# Fitting a minibinder's sheet to a DUF424 protein

An aspartate sits on one strand of this site, a negative charge in the company of aromatic and aliphatic side chains. It belongs to the target, a DUF424 family protein from a Candidatus Bathyarchaeota archaeon, which a 94-residue minibinder approached mainly with its strands.

Target sequence: MSEELVYVKVFRYGKDVLVAVCDADLLGKTLKDGDLEVYIDEKFFKGSLVTIEKALSILETATVANLFGDKIVNEAKKRGLIHANAIIRISGVSHAQFIEL

Starting binder: MSVEEALEEIGEKYGLSVTPEPLSPDETLISPQQRKGDKTLMAFFKLNKDGEIVRAILIRIDGDETEISIDNEDDLSDEELLERFEEAVEEALQ

In silico complex, binder last:
Amino acid sequence: MSEELVYVKVFRYGKDVLVAVCDADLLGKTLKDGDLEVYIDEKFFKGSLVTIEKALSILETATVANLFGDKIVNEAKKRGLIHANAIIRISGVSHAQFIEL
Amino acid sequence: MSVEEALEEIGEKYGLSVTPEPLSPDETLISPQQRKGDKTLMAFFKLNKDGEIVRAILIRIDGDETEISIDNEDDLSDEELLERFEEAVEEALQ
Repeated sequence: MSEELVYVKVFRYGKDVLVAVCDADLLGKTLKDGDLEVYIDEKFFKGSLVTIEKALSILETATVANLFGDKIVNEAKKRGLIHANAIIRISGVSHAQFIEL
Repeated sequence: MSVEEALEEIGEKYGLSVTPEPLSPDETLISPQQRKGDKTLMAFFKLNKDGEIVRAILIRIDGDETEISIDNEDDLSDEELLERFEEAVEEALQ
């Protein structure tokens, strides 16, 4: 059960709904892969702790999304929310983003 | 100068990581971020296949507060968006 939980934070601005999702164990960590370095900022990612199914439902409303975690990224791809070529790996963690016009 | 080149120059000037990532076959995302103390600046620039900005979003996180301060809907040219981003970077790094 706990391994299927992710943090989801929603920011609303005008017509945009920005959704940040990360695996719960990633908060506050720095992912470093060569010269690439990404901080999983609690202030951006630490929202509600929810199931993957709930996170996907929220992501369907998003105009902008930032995802970290193998399961959420794979499930979002299956739903057609992200293009397969938008998926990268950073220090063994899947990362993907999408932005709608 | 291209938008990508301009963002790379800003990145070099202020010590930001600026790495283009594919978003789709025809679109590129550049999402610089900078963290200093309890301040975080994140930006998202979506570029079309011609290298033009089609979306720009700037998020400032300062302590417990979050502000979204750039929205490129219809009002700003690529150059104006880049200028506002550079100004935001300068402010965040003070």

All structures here were computer models, and every effect on binding was predicted from them rather than measured. Each step made one or two replacements in the template, meaning the best design so far.

## The first strand and its loop

The first step, Glu21Gln, decreased predicted affinity. The binder's Glu21 had rested against the target's Ile88, while the variant could not be placed reliably. Glutamine keeps the shape but drops the charge, so the charge may have mattered, though the starting contact did not show why.

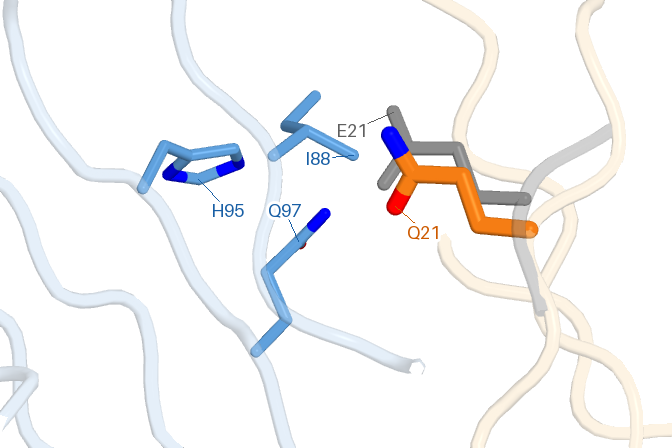
Glu21Gln beside the target's Ile88, His95 and Gln97, with the old side chain gray, the new one orange and target residues blue. Here and below, any dashes link polar atoms that lie close in one sampled model; the description keeps to bonds found in a majority of the models.

Pro25Asn was also predicted to be harmful. This loop proline only grazed the target's Asn85, too little contact to explain the result, and the variant had no dependable binding mode.

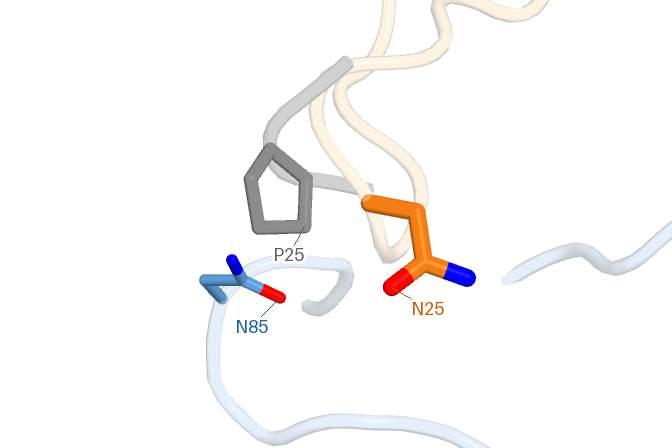
Pro25Asn near the target's Asn85.

## The middle of the sheet

With Ile61Gly + Gly63Arg, predicted affinity fell. Both binder positions had engaged the target's Lys43, Ile61 by packing and Gly63 through a backbone hydrogen bond. The variant's placement was uncertain. Removing a strand side chain and bringing a positive charge toward a lysine were both plausible costs.

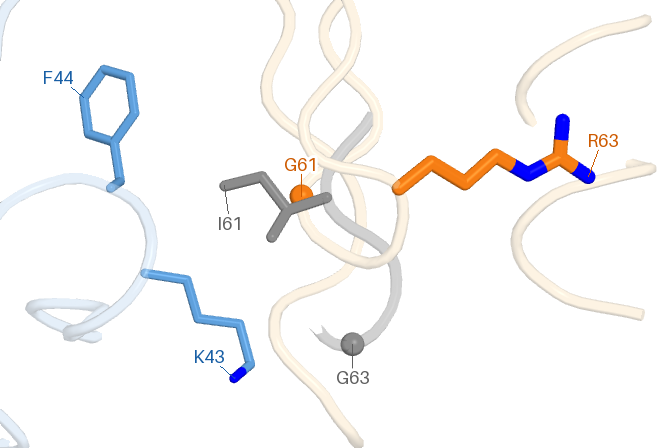
Ile61Gly + Gly63Arg, laid onto the earlier design's pose, with the target's Lys43 and Phe44.

Thr40Arg + Arg55His lowered predicted affinity. The binder's Thr40 had hydrogen-bonded to the target's Asp41. Its Arg55 had formed a salt bridge with the target's Asp16, lain against Ile99 and Leu101, and bonded to the backbone of Glu100. No trustworthy complex emerged, and neither replacement could be singled out.

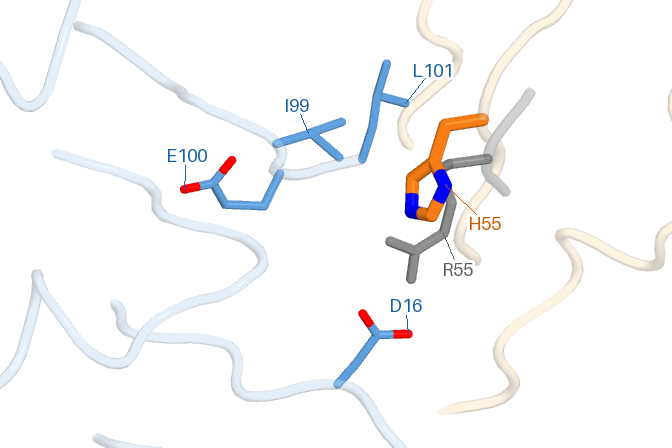
Arg55His among the target's Asp16, Ile99, Glu100 and Leu101.

Leu29Phe + Arg55Pro was predicted to be harmful, again without a settled pose. The binder's Leu29 had packed against the target's Gln97 and Ile99, where a ring might have been too bulky. Proline, which lacks a backbone NH, might also have disturbed the strand at position 55.

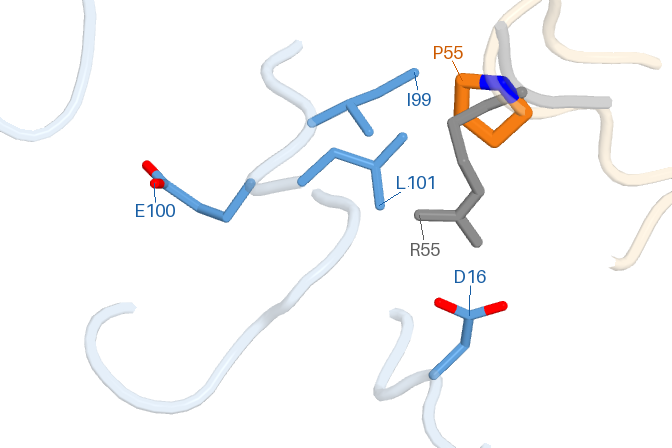
Arg55Pro with the target's Asp16, Ile99, Glu100 and Leu101.

Phe44Gln, made alone, decreased predicted affinity. The binder's Phe44 had also covered the target's Gln97 and Ile99, and the glutamine variant found no convincing fit. A polar amide was probably a poor substitute for that broad hydrophobic face.

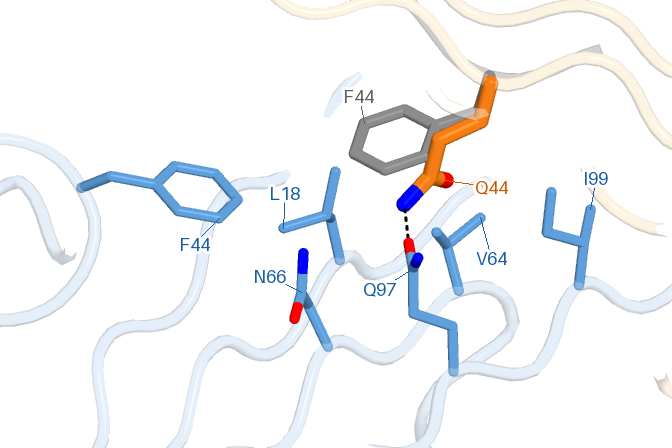
The binder's Phe44Gln facing the target's Leu18, Phe44, Val64, Asn66, Gln97 and Ile99.

## Around the target's Phe11 and Lys43

Ile59Val + Ile68Met increased predicted affinity and became the template. Binder position 59 shifted from the target's Phe44 to Phe11, while Met68 kept isoleucine's contacts with Phe11 and Tyr13 and reached Leu18 too. A long, flexible methionine may have suited this uneven surface, although the pair was not separated. Farther away, the binder's Glu21 gained a hydrogen bond to the target's His95, and its Thr19 gained one to the Asp35 backbone.

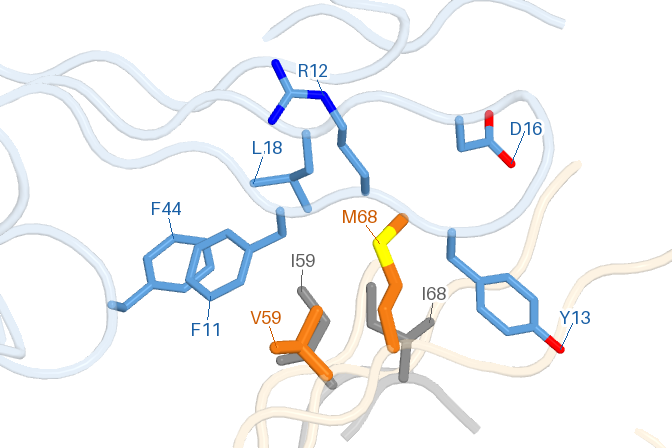
Ile59Val + Ile68Met against the target's Phe11, Arg12, Tyr13, Asp16, Leu18 and Phe44.

Thr40Leu was predicted to be helpful and was carried forward. The binder gave up threonine's hydrogen bond to the target's Asp41, and leucine packed against Asp41 and Lys43 instead. Charged residues have carbon stems, and covering those was perhaps worth more than a bond that water could replace.

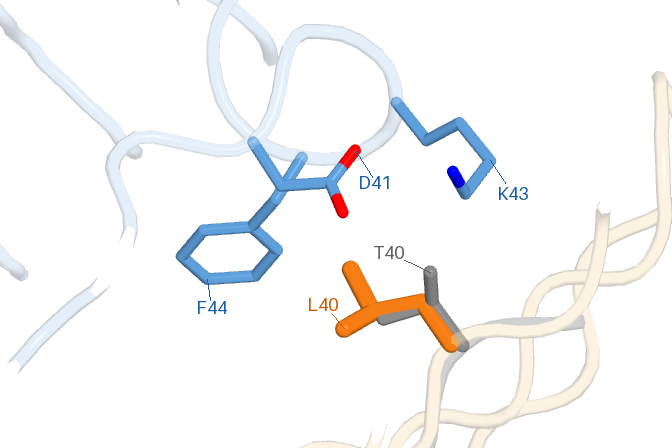
Thr40Leu beside the target's Asp41, Lys43 and Phe44.

## The outer contacts and the target's Asp16

Pro22Phe + Gln33Arg sharply decreased predicted affinity. The binder's Pro22 had nestled against the target's Asn85 and Ile88, and its Gln33 had packed on Tyr39 and bonded to that residue's backbone. The variant could not be positioned with confidence, and either larger side chain might have crowded the interface.

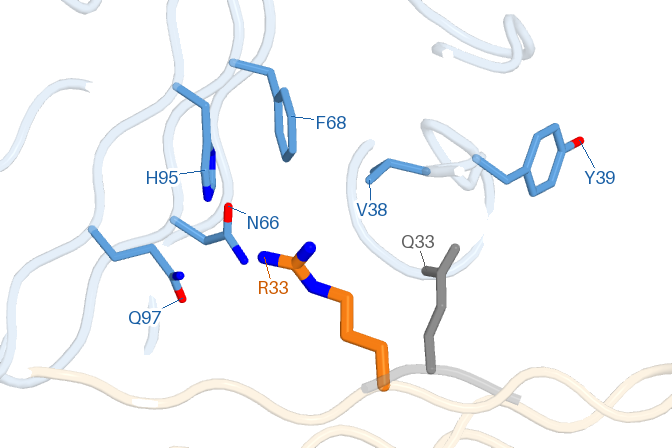
Gln33Arg near the target's Val38, Tyr39, Asn66, Phe68, His95 and Gln97.

Arg55Phe + Met68Lys was predicted to be harmless but no better, so the template stayed. The binder's Phe55 lost arginine's salt bridge and hydrogen bond, yet packed against the target's Asp16, Val64, Ile99 and Leu101. Lys68 left the target's Phe11 and Leu18 but stayed on Tyr13, bonding to its backbone. The salt bridge thus appeared dispensable here, though gains and losses may have cancelled.

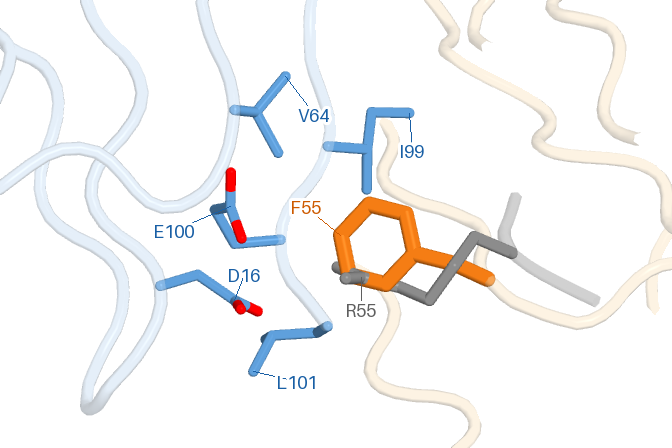
Arg55Phe among the target's Asp16, Val64, Ile99, Glu100 and Leu101.

Pro20Val left predicted affinity about the same and was not kept. Neither residue touched the target consistently from this loop, although the binder's Ser31 and Gln33 lost hydrogen bonds elsewhere.

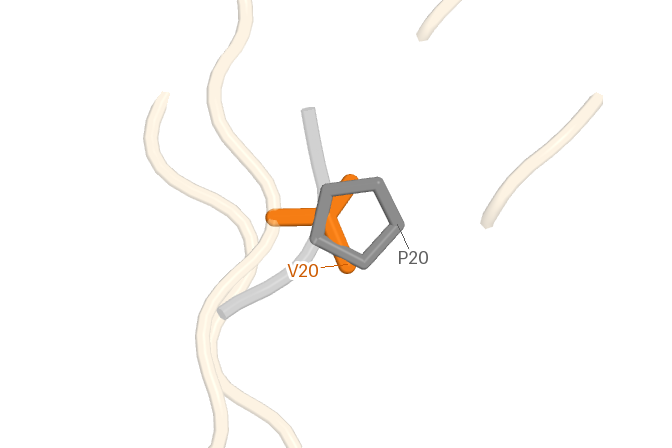
Pro20Val, with no target residue close enough to draw.

Arg55Lys + Ile70Val produced a large increase in predicted affinity and became the template. The binder's Lys55 preserved arginine's contacts, including the salt bridge to the target's Asp16, and Val70 still touched Tyr13 and Asp16. These unchanged partners did not explain the gain. Slimmer side chains may have let the surfaces settle together, since new packing joined the binder's Pro22, Leu40 and Met68 to the target's Ala86, Phe44 and Arg12, respectively.

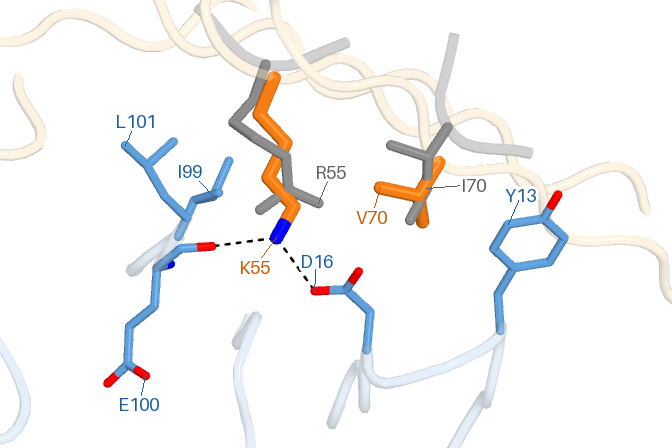
Arg55Lys + Ile70Val with the target's Tyr13, Asp16, Ile99, Glu100 and Leu101.

## The target's Ile99 strand and Asn85 helix

Leu29Ile + Arg84Lys raised predicted affinity, and both replacements were kept. The binder's Leu29 by then touched only the target's Gln97, whereas Ile29 reached Ile99 as well, and the binder's Leu23 picked up Phe98. Position 84, on a binder helix, had no lasting target contact in either form. That made strand-friendly isoleucine the likelier contributor, though it was not tested alone.

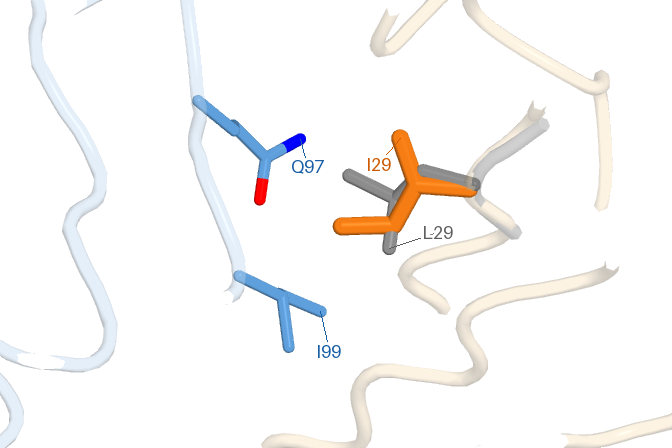
Leu29Ile against the target's Gln97 and Ile99.

Pro25Glu was predicted to be neutral and was set aside. Proline had now been packing against the target's Asn85, which glutamate merely brushed, and the binder's Ser24 lost its backbone bond to that residue. These peripheral contacts seemed to count for little in this template.

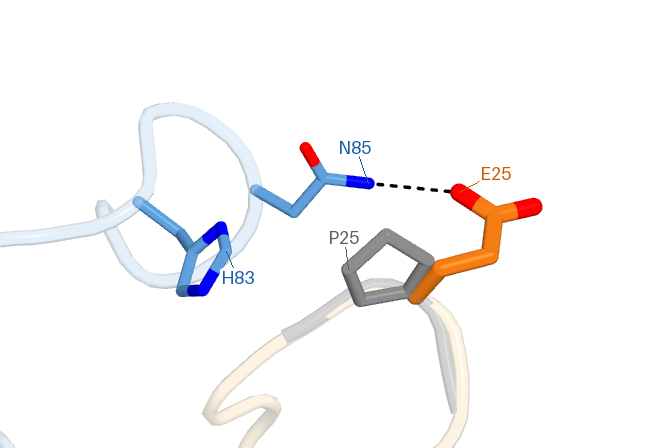
Pro25Glu near the target's His83 and Asn85.

## Across the hydrophobic face

Ile29Pro + Ile61Lys was predicted to be very harmful. The binder's Ile29 had lain on the target's Gln97 and Ile99, and its Ile61 on Phe11 and Lys43. The models gave no reliable arrangement for the variant. Proline could have broken the strand, and the new lysine could have repelled the target's Lys43.

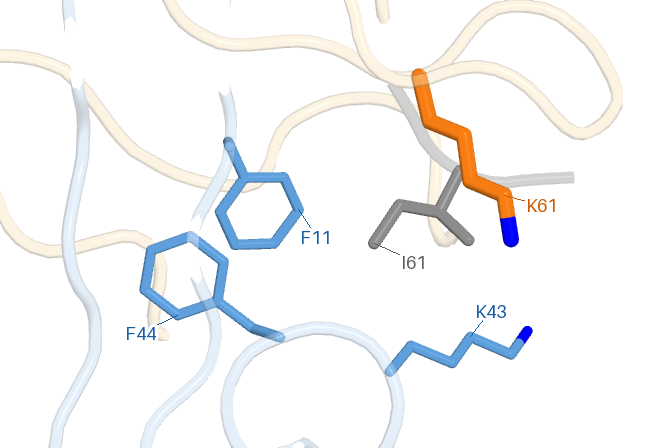
Ile61Lys beside the target's Phe11, Lys43 and Phe44.

After Leu40Ile + Phe44Gln, predicted affinity dropped steeply. The binder's Ile40 retained leucine's partners, but Gln44 traded packing on the target's Leu18 and Phe44 for a hydrogen bond to Gln97. Since Phe44Gln had also been unfavorable alone, losing the ring was the likelier cause.

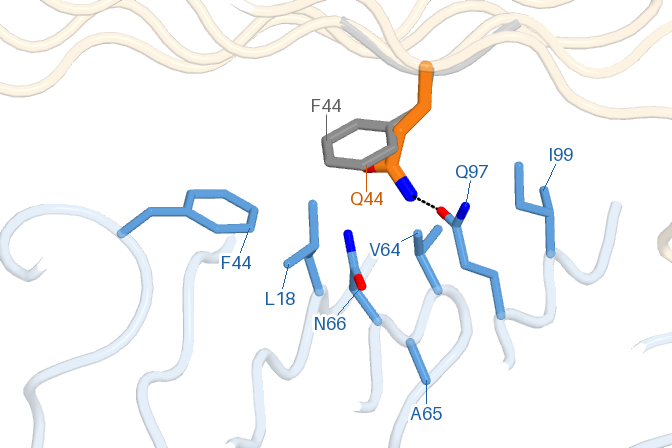
The binder's Phe44Gln with the target's Leu18, Phe44, Val64, Asn66, Gln97 and Ile99.

## The rim and the sheet's outer strands

Pro25Asp + Arg35Tyr made little difference to predicted affinity and was not adopted. The binder's Asp25 hydrogen-bonded to the target's Asn85 in place of proline's packing. Tyr35 stayed against the target's Tyr39 but lacked arginine's salt bridge to Asp41, suggesting some tolerance at this rim.

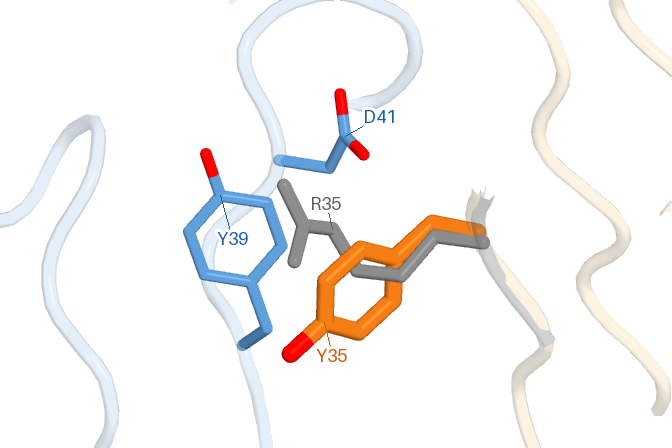
Arg35Tyr beside the target's Tyr39 and Asp41.

Glu21Leu + Val59Phe greatly decreased predicted affinity. The binder's Leu21 still touched the target's Ile88 but lost Leu36 and the His95 hydrogen bond, while the binder's Ser17 and Thr19 let go of the Asp35 backbone. Phe59 added the target's Phe44 to its Phe11 contact. Lost polar anchoring, a ring wedging the surfaces apart, or both could have been responsible.

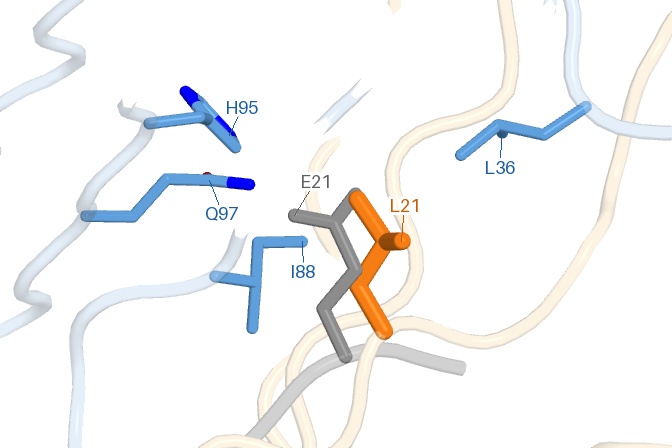
Glu21Leu among the target's Leu36, Ile88, His95 and Gln97.

Leu23Ala + Met68Leu was predicted to be harmful. The binder's Leu23 had packed against the target's Gln97 and Phe98, whereas alanine only skimmed His83 and Ala86. Leu68 held the target's Phe11 and Tyr13 but lost Arg12 and Leu18. Both shorter side chains covered less surface, a likely reason for the decrease.

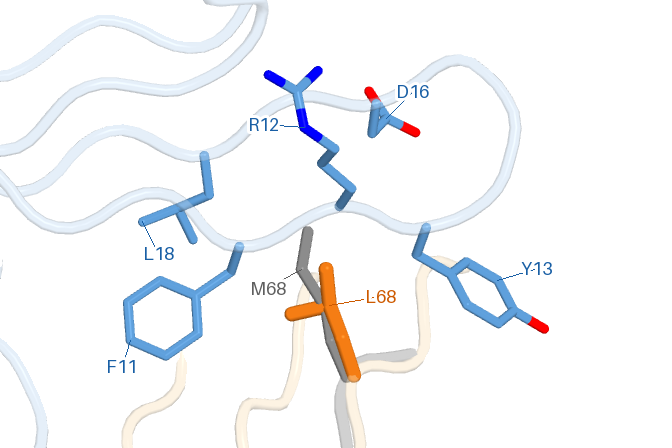
Met68Leu against the target's Phe11, Arg12, Tyr13, Asp16 and Leu18.

## What this target wants

The best design was the template reached at Leu29Ile + Arg84Lys, which also carried Thr40Leu, Arg55Lys, Ile59Val, Ile68Met and Ile70Val. Its interface was modelled with confidence, and its predicted affinity was far above that of the start.

Final binder: MSVEEALEEIGEKYGLSVTPEPLSPDETIISPQQRKGDKLLMAFFKLNKDGEIVKAILVRIDGDETEMSVDNEDDLSDEELLEKFEEAVEEALQ

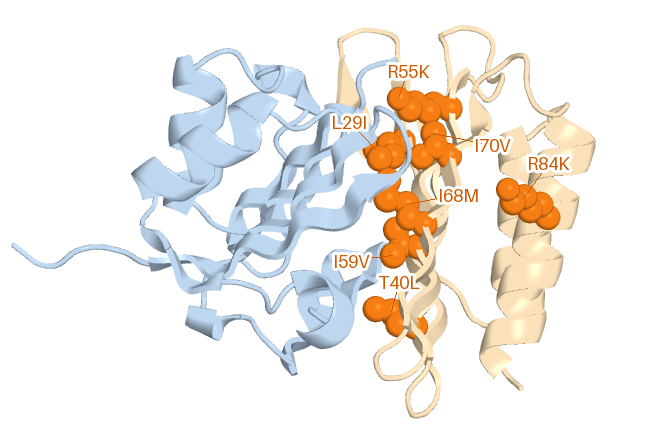
The final complex, with the target pale blue, the binder pale orange and side chains that differ from the start as orange spheres.

The predictions favored a binder sheet with closely fitted hydrophobic side chains. That meant phenylalanine at 44 over the target's Leu18 and Phe44, leucine at 40 along Asp41 and Lys43, and Leu23 and Ile29 on the stretch from Gln97 to Ile99. The binder's Val59, Ile61, Met68 and Val70 covered the target's strand surface around Phe11 and Tyr13.

Among polar contacts, the models favored the binder's Glu21 near the target's His95 and Lys55 by Asp16, although phenylalanine at 55 was tolerated alongside Lys68. Binder positions 20, 25 and 35 offered some freedom in later templates, but no gain.

The clearest things to avoid, on these predictions, were glutamine at binder position 44 and removing the charge at 21. Evidence from paired replacements also cautioned against prolines at 29 or 55, positive charges facing the target's Lys43, bulky rings at 22 or 59, and trimming Leu23 and Met68 together.